# A nanobody against a terminase-related DNA-binding protein

The target, a terminase gpP N-terminus-related DNA-binding protein from Actinomycetes: MNVSYSREQRREALKVYRRTGSVTKTILLLGYPGRWTLHKWIREAGKPVSKPKRAQRLTHYPFKTKLSAVEMFSKGARPGQIASQLGLRSPMSVYSWVERYRQEGEWGLMSRKERG

The starting nanobody: QVQLVESGGGVVQAGGSLRLSCAASGSGFFPGVEAWYRQAPGNVRRLVAAISVIFGTTNYEDSVRGRFTISRDNAENTVSLQMNSLKPEDTAIYYCNVRYHDMYDDGNGDSWGQGTQVTVSS

Backbone model:
């Protein structure tokens, strides 16, 4: 099923992207579009964008990596910097781990597999 | 895999109100963005309203701003759309959409509900 966005919605997304420098943060702030669509719009507007690799779900991040991300965030590091330093595929992980930590502490950072 | 179930659609007179609800179920996910889209007969699916779970920000299509309110119940993982002052032009199938992070390994997901019909008679 195809989704269509208005010219106004596309213009706003590109404006927010220009401000944030981040596809992930832009989508989280606006609630649209999808990641593929935003990458497409950025390319069509003549701006460089690096595509993240897909389909690498074979490796879980260790609990200590997630805890390090949360600790770095609490000390003021930006999620993009954290992702780069810890070798994360996307800053999205940092946002979700920080929120889960706020809700459930260290338990919120454990996957189903890690919880046992 | 996140499963979404919409409810609250129906037939209503112009000027009336409806409240749509979307319940998300599944394990090992964190919703980032929740949204309502609609598809009128013969048209493509278009965004109606979105809410960022992390930032709490909302966005609305211009034609519904001031009439529709998107809200979220964090404890139940439920997103709702309050639709007031309905017009015949709001007639469409409404779809719930969740963009989420799979907690196991950086997976990003996008799930849609099956849709709920809203018909506004003049």
């Amino acid at each position: 099923m195809n989704v269509s966005y208005s010219r106004e919605q596309r213009r706003e997304a590109l404006k927010v992207y220009r401000r944030t420098g981040s596809v992930t943060k832009t989508i989280l702030l606006l609630g649209y579009p999808g990641r593929w669509t935003l990458h497409k719009w950025i390319r069509e507007a003549g701006k460089p964008v690096s595509k993240p690799k897909r389909a690498q779900r074979l490796t879980h991040y260790p609990f200590k990596t997630k805890l390090s991300a949360v600790e770095m965030f609490s000390k003021g590091a930006r999620p993009g910097q954290i992702a780069s330093q810890l070798g994360l595929r996307s800053p999205m992980s940092v946002y979700s781990w920080v929120e889960r930590y706020r809700q459930e502490g260290e338990w919120g950072l454990m996957s189903r597999k890690e919880r046992g | 895999q996140v499963q979404l179930v919409e409810s609250g659609g129906g037939v209503v007179q112009a000027g009336g109100s409806l409240r749509l609800s979307c319940a998300a179920s599944g394990s090992g996910f964190f919703p980032g963005v929740e949204a309502w889209y609609r598809q009128a007969p013969g048209n493509v699916r278009r965004l109606v309203a979105a809410i960022s779970v992390i930032f709490g920000t909302t966005n609305y299509e211009d034609s519904v701003r001031g009439r529709f309110t998107i809200s979220r119940d964090n404890a139940e993982n439920t997103v709702s759309l309050q639709m007031n002052s309905l017009k015949p032009e709001d007639t469409a199938i409404y779809y719930c959409n969740v963009r989420y992070h799979d907690m196991y390994d950086d997976g990003n997901g996008d799930s849609w509900g099956q849709g709920t019909q809203v018909t506004v008679s003049s």

Numbering runs sequentially along each chain, without an antibody scheme. All structures and binding outcomes here come from prediction, not experiment.

The starting site has three parts. The nanobody's framework lies along the target's N-terminal segment, M1 to Y5. CDR2 and the binder's V33 cover a helix end and turn, target L28 to G31. CDR1 and CDR3 reach the target helix carrying M92, S96, E99 and R100. Each candidate is built on, and compared with, the best design so far, called the reference.

## CDR3 and CDR2

If the binder takes on M to E at position 103, its engagement with the target will likely be severely impaired. This CDR3 methionine rests against target R100, so glutamate might seem a natural partner, yet no reliable complex emerges. The position may need nonpolar surface more than an opposite charge.

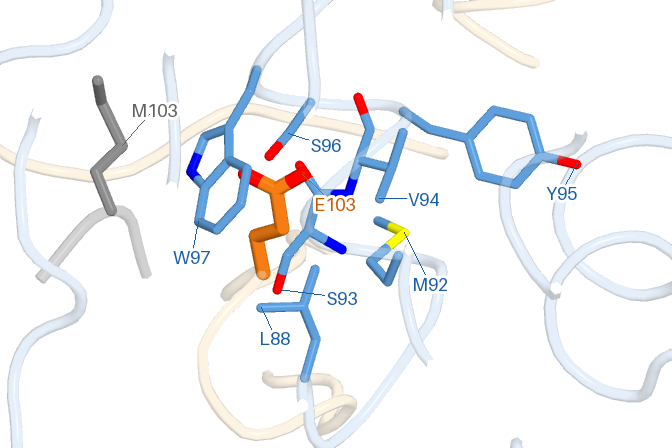
M to E at position 103 near target M92, S93 and S96, laid onto the reference pose, with the old side chain gray, the new one orange and target residues blue. The close-ups each come from a single predicted structure, whose polar contacts are dashed; only those that persist from model to model count as bonds in the text.

With V to A at position 53, affinity will probably increase. Neither residue makes a steady target contact from this CDR2 position. Elsewhere, binder R99 gains a hydrogen bond to the backbone of target P33, while binder Y104 leaves target S111. The benefit appears indirect, perhaps through how the loop settles. This candidate becomes the reference.

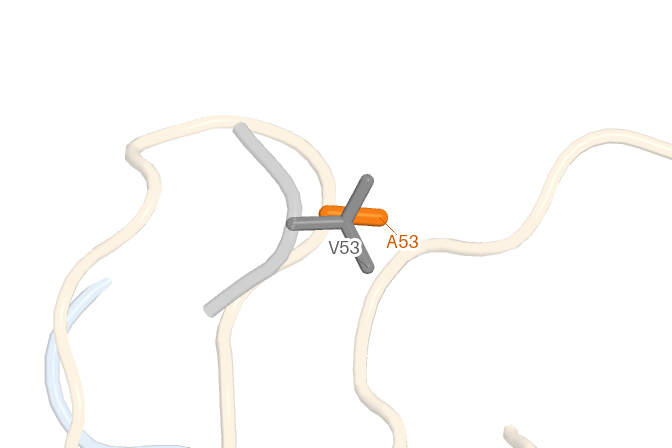
V to A at position 53, with no target residue close enough to be drawn.

The candidate with M to Y at position 103 parallels the reference in predicted binding. Tyrosine lies against target R100 as methionine does. Taken with the glutamate result, this suggests that a large, uncharged side chain serves here. Methionine stays.

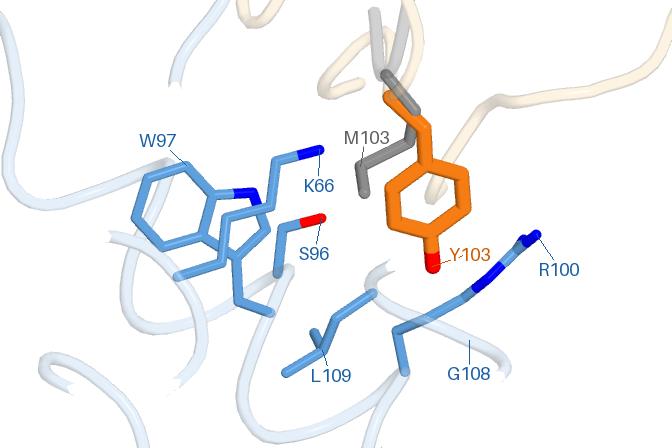
M to Y at position 103, with target S96, W97 and R100.

## Around the target's L28 and P33

For V to A at position 33 together with F to G at position 55, the predicted verdict is a greatly impaired binder. In the reference, V33 of CDR1 touches target L28 and G31, and F55 of CDR2 covers target K25, L28, L29 and Y95. The candidate has no dependable pose. Both edits remove nonpolar surface around L28, and their effects cannot be separated.

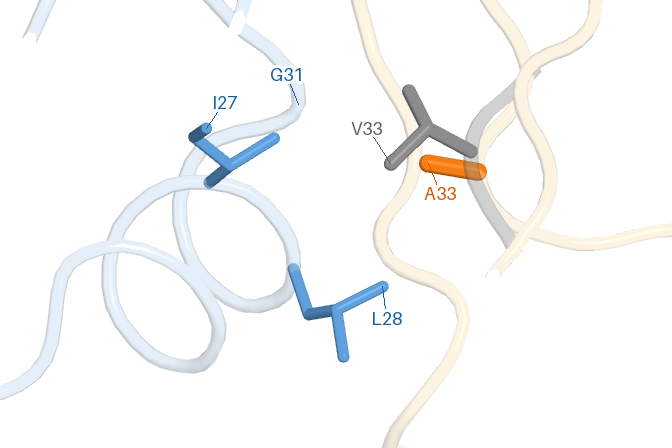
V to A at position 33, laid onto the reference pose, with target I27, L28 and G31.

If the binder takes on R to Y at position 99, its engagement will likely suffer badly. The CDR3 arginine hydrogen-bonds to the backbone of target P33, and with tyrosine no convincing complex forms. A rigid ring probably cannot reproduce arginine's flexible reach to a backbone carbonyl.

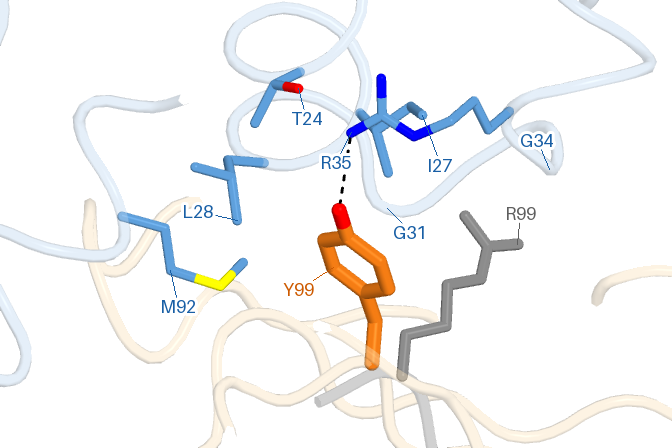
R to Y at position 99, with target G31, G34 and R35.

In the event of V to P at position 33, affinity will probably decrease. Proline keeps valine's contacts with target L28 and G31 and adds I27, but the pose shifts. Binder F55 loses target K25 and L28, and binder F30 trades target S96 for V98. Proline's constrained backbone may displace the neighboring loops, at a cost that the added contacts do not repay.

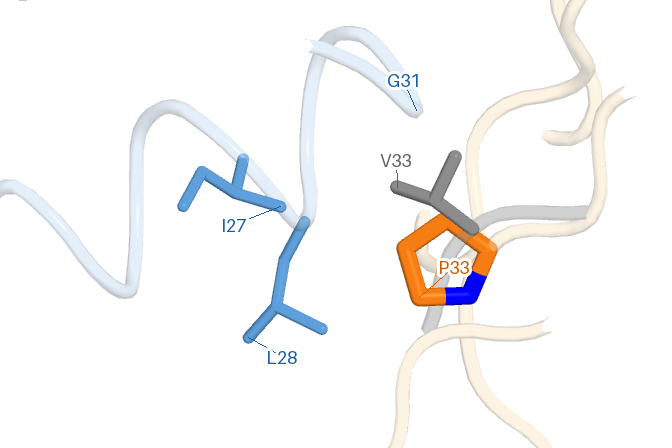
V to P at position 33, with the old binder laid onto the new pose beside target I27, L28 and G31.

Modelled binding with T to S at position 57 matches the reference. Both CDR2 residues hydrogen-bond to the backbone of target L29, which suggests that the hydroxyl matters more than the methyl. Threonine is retained.

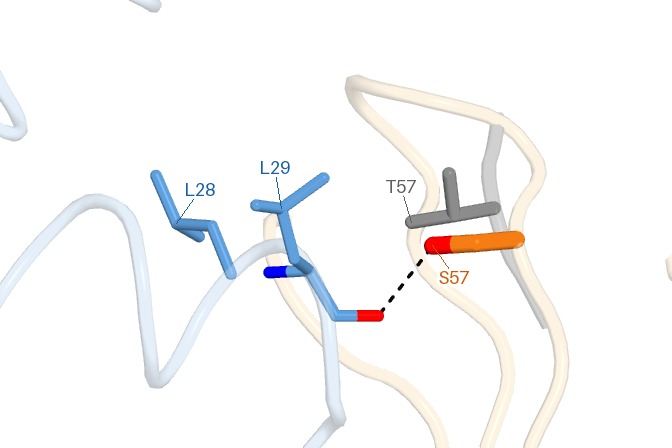
T to S at position 57, with target L28 and L29.

For G to S at position 28 together with F to Y at position 55, the predicted verdict is an improved binder. In CDR1, serine makes a hydrogen bond to target E99 where glycine had no steady contact. Tyrosine keeps target L28 and L29, gives up K25 and Y95, and reaches G80. The pose shifts: binder F30 leaves target S96 for Y95, V98 and R102, and binder H101 loses target S93. Either edit could be responsible, and both pass into the new reference.

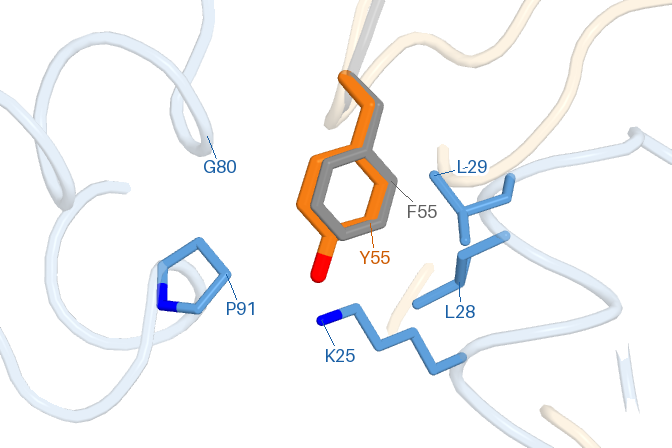
F to Y at position 55, with the old binder laid onto the new pose beside target L28, L29 and G80.

If the binder takes on T to D at position 57 and Y to P at position 104, its engagement will likely be sharply reduced. In the reference, T57 bonds to the backbone of target L29, and Y104 of CDR3 lies against target R35. The candidate finds no well-defined placement. Aspartate ordinarily cannot donate a hydrogen bond to a carbonyl, and proline removes an aromatic ring while restricting the loop, so either could be at fault.

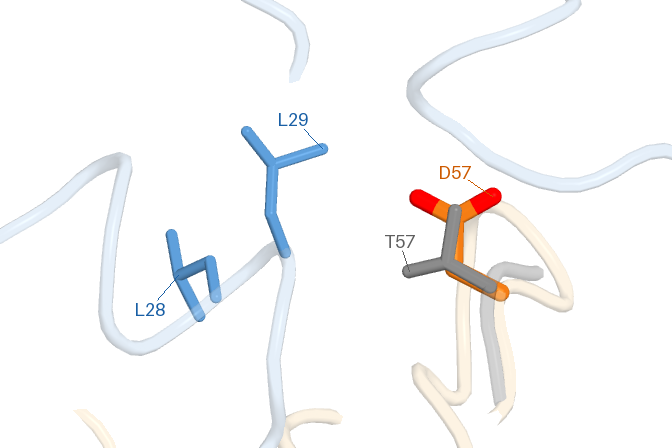
T to D at position 57, laid onto the reference pose, with target L28 and L29.

With V to D at position 33, affinity will probably fall steeply. Valine fits against target I27, L28 and G31 or close beside them, whereas aspartate yields no reliable complex. Burying a charge on this nonpolar patch is probably costly. Together with the proline result, this points to a compact hydrophobic residue with an ordinary backbone.

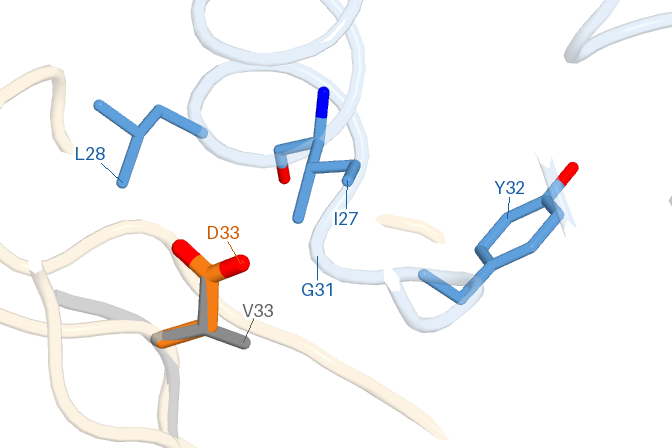
V to D at position 33, laid onto the reference pose, with target I27, L28, G31 and Y32.

## The CDR3 edge

The candidate with D to M at position 105 outperforms the reference in predicted binding. Aspartate only grazes target R35, and methionine has no steady partner, so the contacts do not explain the gain. Methionine is carried forward in the new reference.

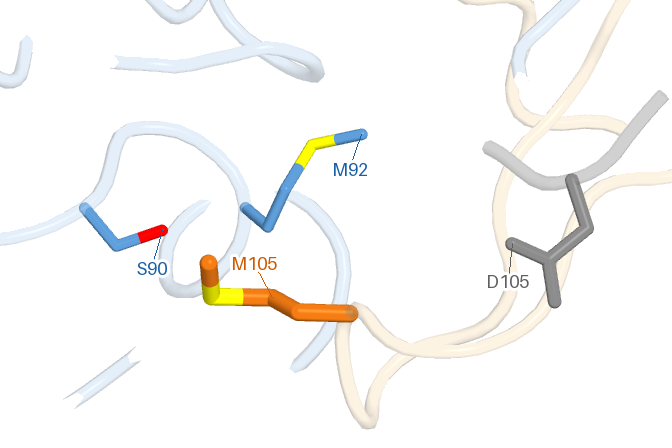
D to M at position 105, with the old binder laid onto the new pose beside target S90 and M92.

## The loops facing the target's L28, G80 and Y95

For S to W at position 52, the predicted verdict is a much weaker binder. This CDR2 serine hydrogen-bonds to the backbone of target L28, and with tryptophan no trustworthy pose is found. The large ring removes the hydroxyl and probably crowds a close approach between the chains.

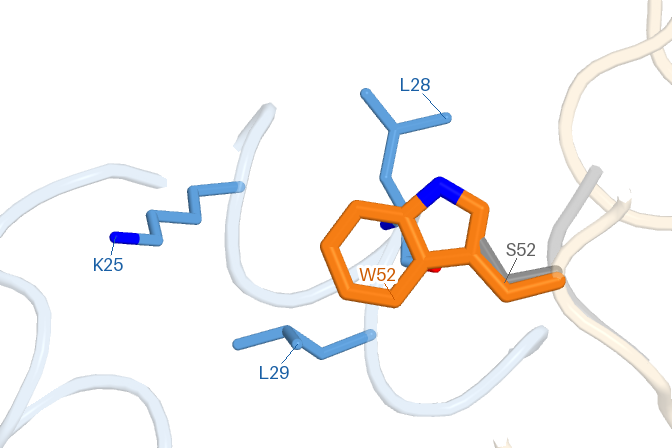
S to W at position 52, laid onto the reference pose, with target K25, L28 and L29.

If the binder takes on G to S at position 32, its engagement will likely be preserved. Both residues merely brush target L28 from CDR1, so a small side chain seems to fit without adding anything. Glycine stays.

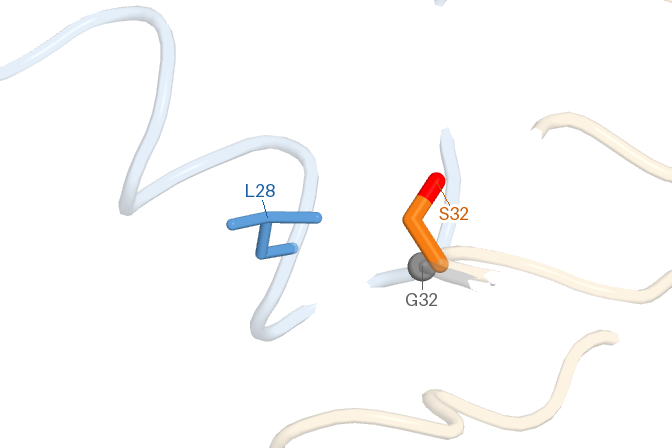
G to S at position 32, with target L28.

In the event of I to L at position 54, affinity will probably drop. From CDR2, both isomers contact target L28, P79, P91, M92 and Y95 and form a backbone hydrogen bond with G80. Some contacts appear elsewhere, including a bond from binder D106 to target S96, but binder S28 and F30 both lose target E99. The changed branching may nudge the binder enough to loosen CDR1.

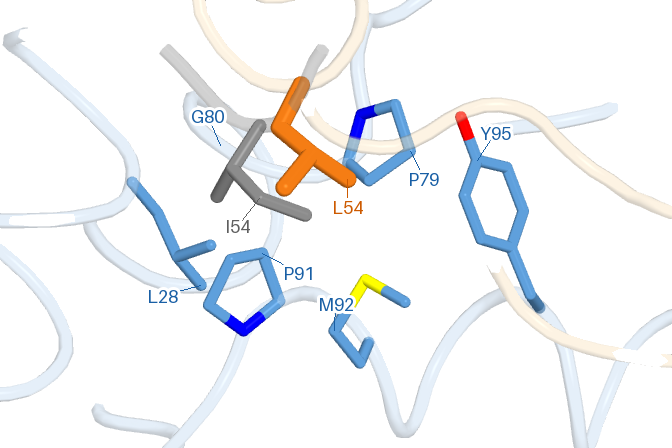
I to L at position 54, with target L28, P79, G80, P91, M92 and Y95.

The candidate with I to V at position 54 underperforms the reference in predicted binding. Valine keeps target L28, P91 and the G80 backbone bond but no longer reaches P79, M92 or Y95. Binder S28 again loses its bond to target E99. The pocket appears to favor both the length and the shape of isoleucine.

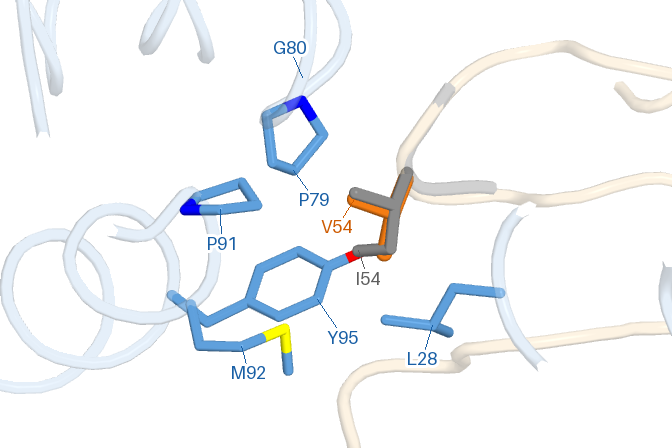
I to V at position 54, with target L28, P79, G80, P91, M92 and Y95.

For P to F at position 31, the predicted verdict is an impaired binder. Both CDR1 residues hydrogen-bond through their backbone to target Y95, so the contacts leave the loss unexplained. Proline may help hold the loop in shape.

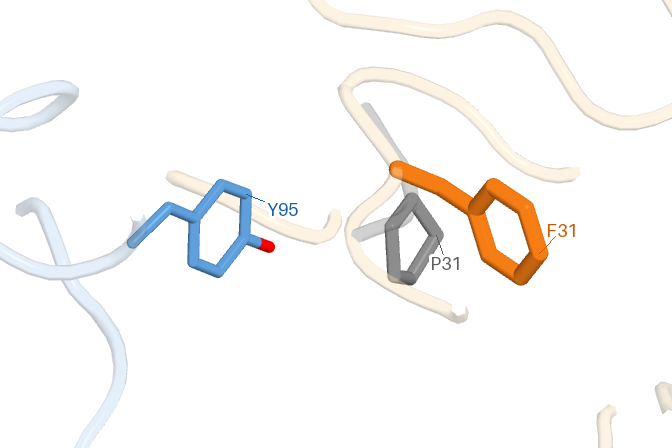
P to F at position 31, with target Y95.

If the binder takes on G to S at both positions 56 and 107, its engagement will likely be greatly impaired. G56 in CDR2 only skims target R78, while G107 in CDR3 and both serines lack steady contacts. Either loop may need a backbone conformation that favors glycine, but the pair does not reveal which.

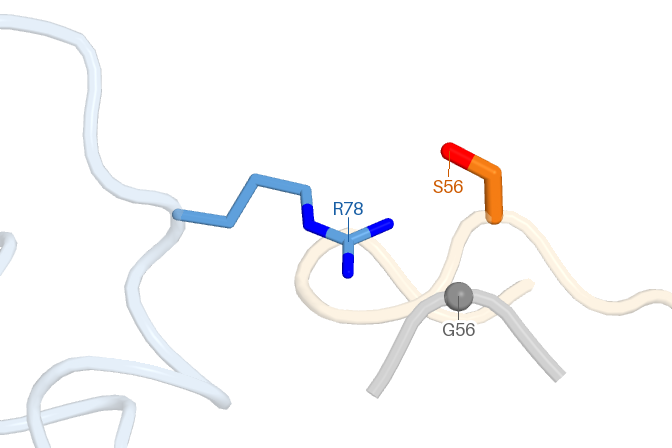
G to S at position 56, with target R78.

## The assembled interface

The best design overall carries G to S at position 28, V to A at position 53, F to Y at position 55 and D to M at position 105. Its predicted binding is far better than that of the starting nanobody, and its interface is modelled with moderate confidence.

Its sequence: QVQLVESGGGVVQAGGSLRLSCAASGSSFFPGVEAWYRQAPGNVRRLVAAISAIYGTTNYEDSVRGRFTISRDNAENTVSLQMNSLKPEDTAIYYCNVRYHDMYMDGNGDSWGQGTQVTVSS

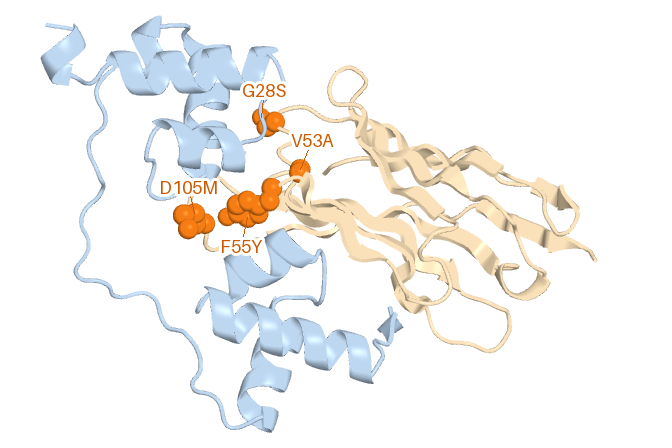
The whole final complex, with the target pale blue, the binder pale orange and the side chains that differ from the start as orange spheres.

The predictions favor a close nonpolar fit around target L28. On the binder, that means valine at 33, isoleucine at 54 reaching toward target P79, P91, M92 and Y95, and an aromatic ring at 55. Small hydroxyl-bearing residues at binder positions 52 and 57 suit the backbone of target L28 and L29.

On the target's other helix, the favored design sets binder F30 against Y95, V98 and E99, and binder S28 within bonding reach of E99. Position 103 does best large and uncharged. Binder Y37, V44 to L47 and W112 hold the target's N-terminal segment, although no candidate tests them.

Away from steady contacts, the predictions favor alanine at binder position 53 and methionine at 105. They argue against acidic residues at 33 or 103, proline at 33, great bulk at 52, and even conservative substitutes at 54. They also favor keeping binder P31 and R99 over aromatic replacements, and leaving G56 and G107 in place.